The target is the phosphocarrier protein HPr.

Target sequence: MPEIKVRIASPVGLHARPASQFVKAAARHGGPVSIARPGAEPVDARSMLSVLSLAIGHGEEVVITAEGDNADATLAELSRLVSTADA

Starting antibody Fv, numbered sequentially along each chain: VH: EVQLVESGGGLIQPGGSLRLSCAASGLTLSDYYMHWVRQAPGKGLEWVSVLEDNGNTYYADSVKGRFTISRNNSKNTLYLQMNSLRAEDTAIYYCARDEGLDDDSWGQGTLVTVSS VL: DIQMTQSPSSVSASVGDRVTITCRASQGINDILAWYQQKPGKAPQLLIYAVAFLASGVPPRFSGSGSGTDFTLTITSLQPEDFASYYCQQDDDDGSYTFGGGTKVEIK

Modelled complex:
């Protein structure tokens, strides 16, 4: 299963607009997408409730996993979204 | 403290035009998604339009081609230009800030009445 | 556009009652679902975001749940200040924002 490790650049972490943009991008993937703290139990990255429950802050690393066709392209898009410090 | 104050509502005949304003204080409009939402008397909420922080705009089908959302960053003011007004556009119009999460701010609304 | 069907359209209840309001989406949504409270003559206020998270200052008698197409707002012990109209709203990736038709909670 393809996965990527990325550091959250947003000053507010994975919250607010950055989180909703991330969840929407993950939901456009034609298969499962998961996100976790390194070494922790993953949650569904296509669920805003689940993503916010992780309480991921600025500068924290996460592991994102995607399954199915185009998984690598999805991971590249998600990595770009969370690694850009666009306020 | 964040404040949003709508103005520009009034009585207008069908086919007429109005421009609504939403003056903001305590926030910078261009940092947020900004919405217009309307409510006909005695009815529920209806989303009208959004202006994203990047400048993209989207409209409800009922107003597409007639309404235009915009902002003036130096005045920190959001606008809704309403053309070709119809009786069904009669409503209180609210502007609202959208952070994508837990602390939306709404104005108190401005009434638009479209009647012969 | 995704349609949000909200029920009931109104409910009569007493202080202390449990009130349950539902919203059904016309297709699956990604849990970017909010609930708003509106008192007569006032602007709406955000009550719950992302299905189940309480907005700042909202008391814990309010709760939200659901996933996919079916979502619920629950007030576990109705207070006098809770008599208001309630609206769900979805934010989907097509750029549209859709409200439910509303539920008016009235004193019995």

All structures and binding effects here are computed estimates, and only experiments could confirm them.

Q: Could you tell me whether light-chain F53W damages the interface with the target?

A: Yes, binding is predicted to suffer. Light-chain Phe53, in CDR-L2, rests against the target's Leu49 and Leu52, while tryptophan keeps only the Leu52 contact. Both side chains are aromatic, but the smaller ring probably fits this pair of leucines better.

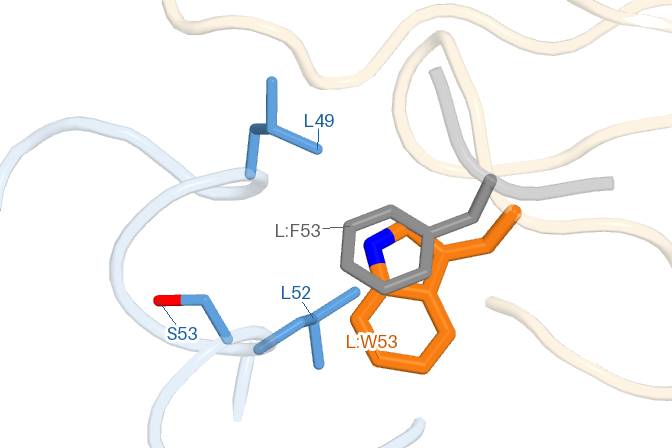
Light-chain F53W near target Leu49, Leu52 and Ser53, with the old side chain in gray, the new one in orange and the target's residues in blue. The close-ups each come from a single predicted structure, whose polar contacts are dashed; some don't hold up in repeat predictions, and the text doesn't count them.

Q: Would ordering light-chain I32Y give me a better binder than I have now?

A: No, it is predicted to be a far worse binder. Light-chain Ile32, in CDR-L1, nestles among the target's Ser20, Lys24 and Met48. With tyrosine, no reliable bound structure emerges. A long, rigid ring may be too much for a space that suits a compact aliphatic group.

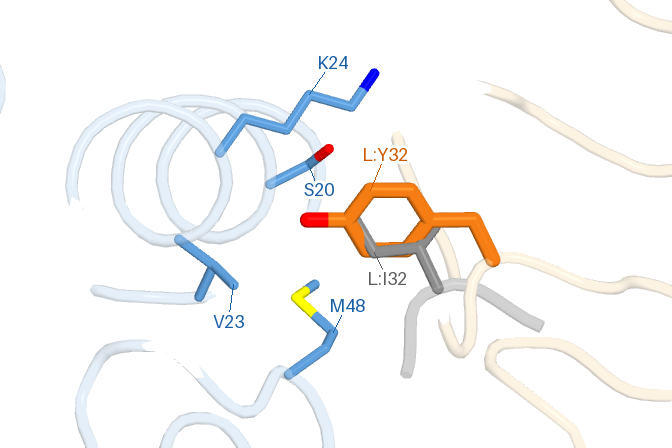
Light-chain I32Y with target Ser20, Val23, Lys24 and Met48.

Q: What's light-chain Y49N likely to do to binding?

A: It is expected to diminish it sharply. Light-chain Tyr49 is a framework residue, yet it lies against the target's Leu52. Asparagine leaves the binding arrangement uncertain, plausibly because a short polar amide cannot cover a leucine as an aromatic ring does.

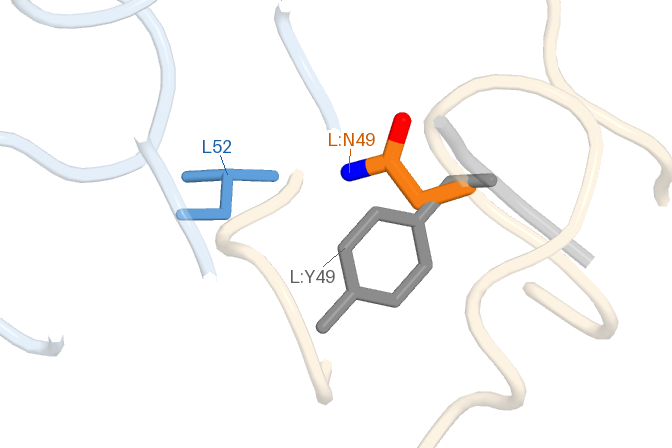
Light-chain Y49N beside target Leu52.

Q: Can I order light-chain A50Q without worrying about losing binding?

A: No, predicted binding drops steeply. Light-chain Ala50, in CDR-L2, sits against the target's Met48, and the glutamine variant cannot be placed on the target with confidence. There may be room here for a methyl group but not for a longer, polar side chain.

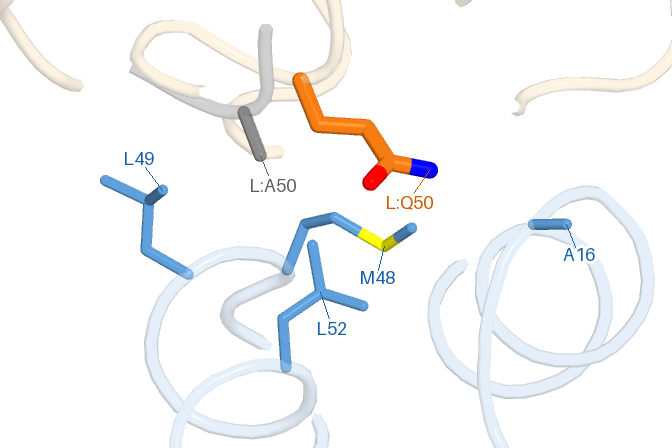
Light-chain A50Q among target Ala16, Met48, Leu49 and Leu52.

Q: Compared with the best design so far, does the light-chain I32S version have improved binding?

A: No, computed binding declines greatly. Isoleucine's packing against target Ser20, Lys24 and Met48 gives way to a poorly defined complex. Small, polar serine probably leaves that space underfilled. Together with the tyrosine variant, this suggests a need for a medium-sized hydrophobic residue.

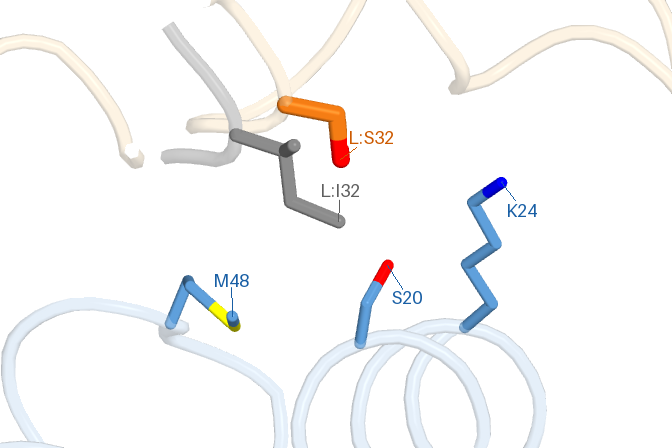
Light-chain I32S with target Ser20, Lys24 and Met48.

Q: Compare the light-chain Y49W variant with the best design so far: which binds more tightly?

A: The best design so far, still the starting one, is predicted to. Tyrosine covers target Leu52, whereas tryptophan yields no dependable structure from which to read contacts. The penalty is smaller than with asparagine, suggesting that aromatic character helps but ring shape also matters.

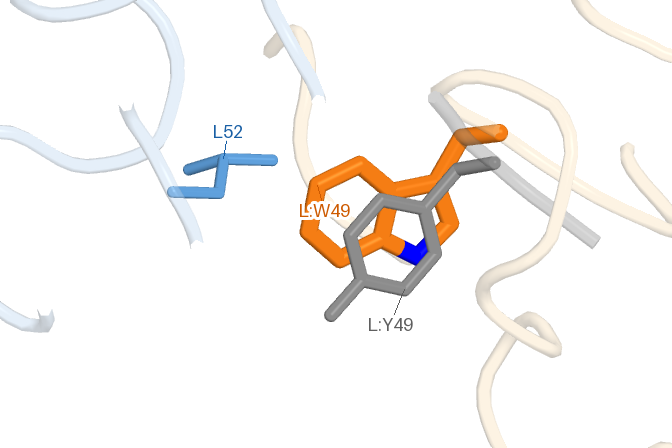
Light-chain Y49W beside target Leu52.

Q: Could you tell me whether heavy-chain L101R damages the interface?

A: No, it is predicted to benefit binding, and the swap is carried forward. Heavy-chain Leu101, in CDR-H3, contacts the target's His15, Ala16 and Leu52, while arginine retains only Ala16. Elsewhere, light-chain Asn30 gains a hydrogen bond to the backbone of target Arg46, and light-chain Val51 comes to rest on target Leu49. Arginine's own contacts do not explain the gain, which may come from a small shift that seats the light chain better.

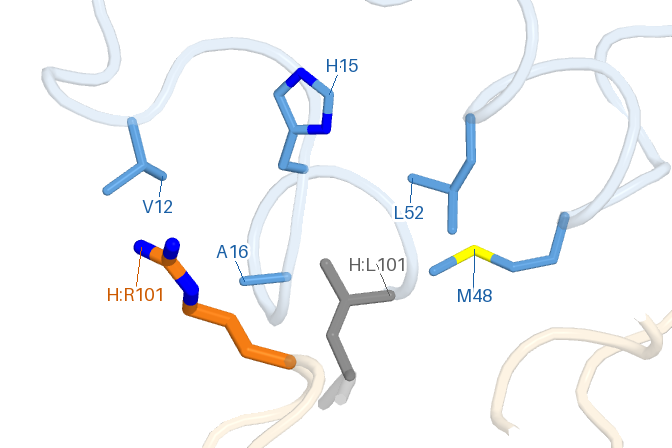
Heavy-chain L101R with target Val12, His15, Ala16, Met48 and Leu52.

Q: Would ordering heavy-chain Y33R give me a better binder than I have now?

A: No, a much worse one is expected. Heavy-chain Tyr33, in CDR-H1, leans on the target's Arg17, and with arginine in its place the complex is no longer well defined. Losing the ring and putting one positive charge beside another could both contribute.

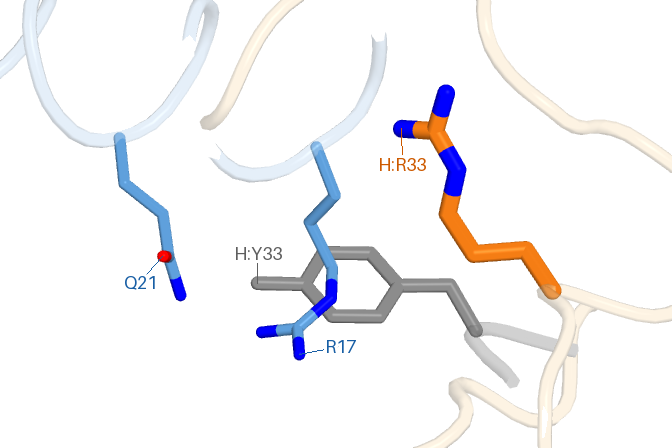
Heavy-chain Y33R near target Arg17 and Gln21.

Q: What's light-chain D92E likely to do to binding?

A: It is predicted to diminish it. Light-chain Asp92, in CDR-L3, only grazes the target's Lys24. Glutamate makes no consistent target contact, and the hydrogen bond from light-chain Asn30 to the backbone of target Arg46 disappears. Since the charge is unchanged, the extra length may be disturbing CDR-L1.

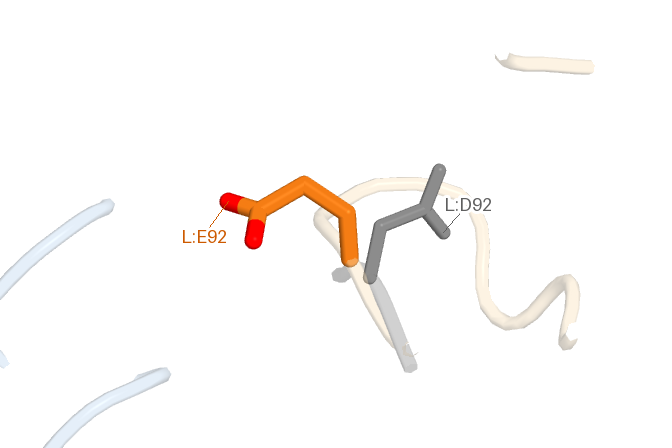
Light-chain D92E, with no target residue near enough to draw.

Q: Can I order light-chain D92S without worrying about losing binding?

A: Yes, binding is expected to improve, and this swap is kept alongside heavy-chain L101R. Serine, like the aspartate before it, merely brushes target Lys24, so contacts do not account for the difference. Given the glutamate result, a small, uncharged side chain may suit this edge of the interface.

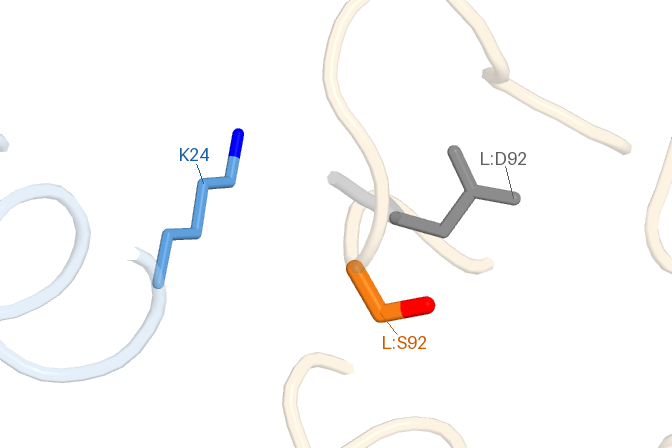
Light-chain D92S near target Lys24.

Q: Compared with the best design so far, has binding improved in the heavy-chain G100E version?

A: No, predicted binding is on a par, so glycine stays. Heavy-chain Gly100, in CDR-H3, makes only glancing contact with the target's Ala16, Arg17 and Met48. Glutamate sits against target Ala16 and hydrogen-bonds to target Ser20, while light-chain Asp94 gains a salt bridge with target Lys24. The cost of stripping water from a charged group, or of losing glycine's backbone freedom, may cancel these gains.

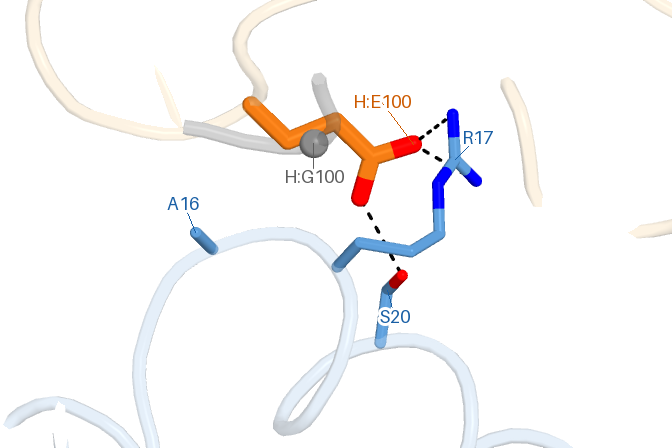
Heavy-chain G100E with target Ala16, Arg17 and Ser20.

Q: Compare the light-chain I32L variant with the best design so far: which binds more tightly?

A: The I32L variant is predicted to, and the swap is carried forward. At this stage light-chain Ile32 contacts target Lys24 and Met48, and leucine keeps both while also reaching target Ser20. The gain comes even though light-chain Asp91 loses its salt bridge with target Arg17. Unlike tyrosine or serine, leucine preserves isoleucine's size and hydrophobicity, and its different branching probably gives a closer fit.

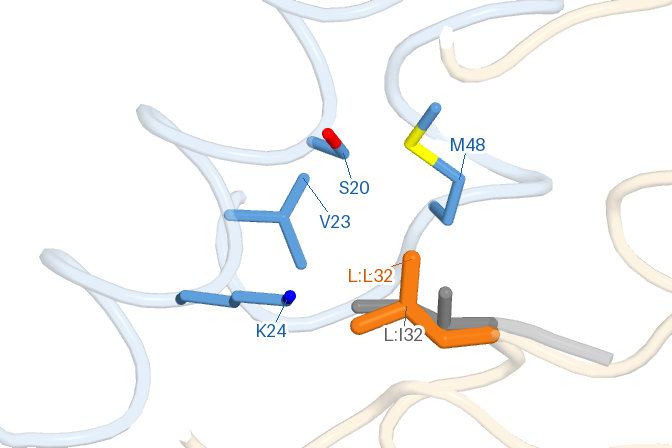
Light-chain I32L with target Ser20, Val23, Lys24 and Met48.

Q: Could you tell me whether light-chain D91I damages the interface?

A: Yes, modelled binding suffers badly. Light-chain Asp91, in CDR-L3, now hydrogen-bonds through its backbone to the target's Lys24. Isoleucine gives no trustworthy bound arrangement. It could in principle make the same backbone bond, so aspartate may matter by shaping the loop or by offering negative charge near target Arg17 and Lys24.

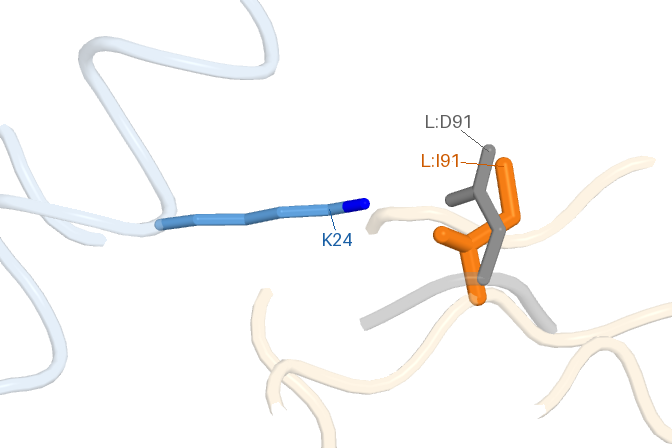
Light-chain D91I laid onto the earlier design's pose, near target Lys24.

Q: Would ordering light-chain D91A give me a better binder than I have now?

A: No, the prediction is a far worse binder. Where aspartate's backbone bonds to target Lys24, the alanine variant has no clear placement. Since both a small and a bulky nonpolar residue fare badly, loss of the carboxylate is a likelier cause than crowding.

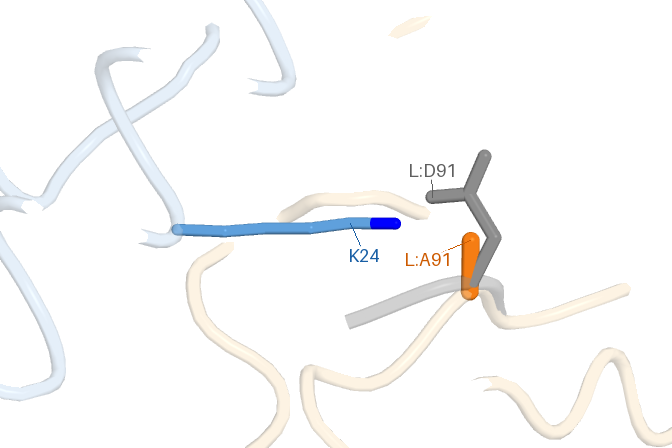
Light-chain D91A superimposed on the earlier design's pose, near target Lys24.

Q: What's heavy-chain Y33F likely to do to binding?

A: It is expected to weaken it greatly. In the best design so far, heavy-chain Tyr33 lies against target Arg17 and hydrogen-bonds to target Gln21. Phenylalanine lacks only the hydroxyl, yet the bound structure becomes uncertain. Neither a plain ring nor the polar arginine substitutes, which suggests that ring and hydroxyl are needed together.

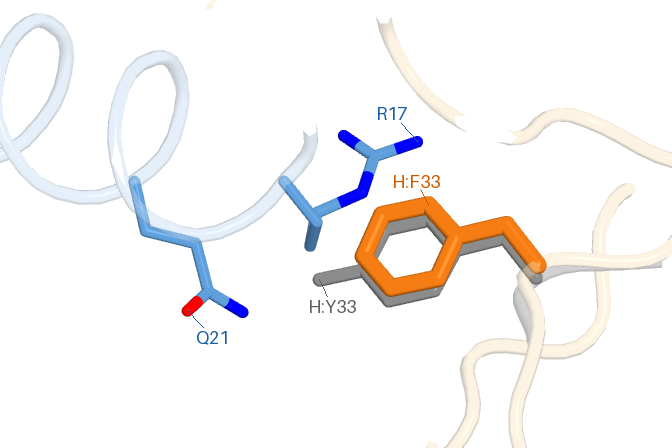
Heavy-chain Y33F laid onto the earlier design's pose, with target Arg17 and Gln21.

Q: Which design is best overall?

A: The one combining heavy-chain L101R with light-chain D92S and I32L. It is predicted to bind far better than the starting design, and its interface is modelled with confidence.

Final sequence: VH: EVQLVESGGGLIQPGGSLRLSCAASGLTLSDYYMHWVRQAPGKGLEWVSVLEDNGNTYYADSVKGRFTISRNNSKNTLYLQMNSLRAEDTAIYYCARDEGRDDDSWGQGTLVTVSS VL: DIQMTQSPSSVSASVGDRVTITCRASQGINDLLAWYQQKPGKAPQLLIYAVAFLASGVPPRFSGSGSGTDFTLTITSLQPEDFASYYCQQDSDDGSYTFGGGTKVEIK

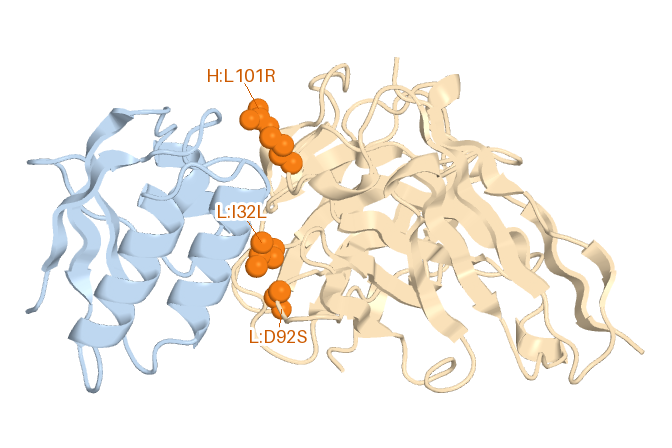
The whole final complex, with the target in pale blue, the binder in pale orange and the side chains that differ from the start as orange spheres.

Q: What does this target want from a binder?

A: The predictions favor closely fitted cover for the target's hydrophobic Met48, Leu49 and Leu52. The light chain supplies it with medium-sized Leu32, small Ala50, Val51, and the single rings of Tyr49 and Phe53. Beside this patch, light-chain Asn30 and Asp31 hydrogen-bond to the target stretch from Arg46 to Met48.

Around the target's Arg17, Gln21 and Lys24, they favor polar and acidic partners: heavy-chain Tyr33 with its hydroxyl, and light-chain Asp91. Heavy-chain Asp98 adds a salt bridge and heavy-chain Glu99 a backbone hydrogen bond to target Arg17, though no variant tests either. Arginine is preferred to leucine at heavy-chain 101, and serine to either acid at light-chain 92, probably for indirect reasons.

The predictions disfavor larger rings or polar replacements at the tested positions over the hydrophobic patch, nonpolar residues at light-chain 91, and replacing heavy-chain Tyr33. Extra contacts alone, as with heavy-chain G100E, need not improve predicted binding.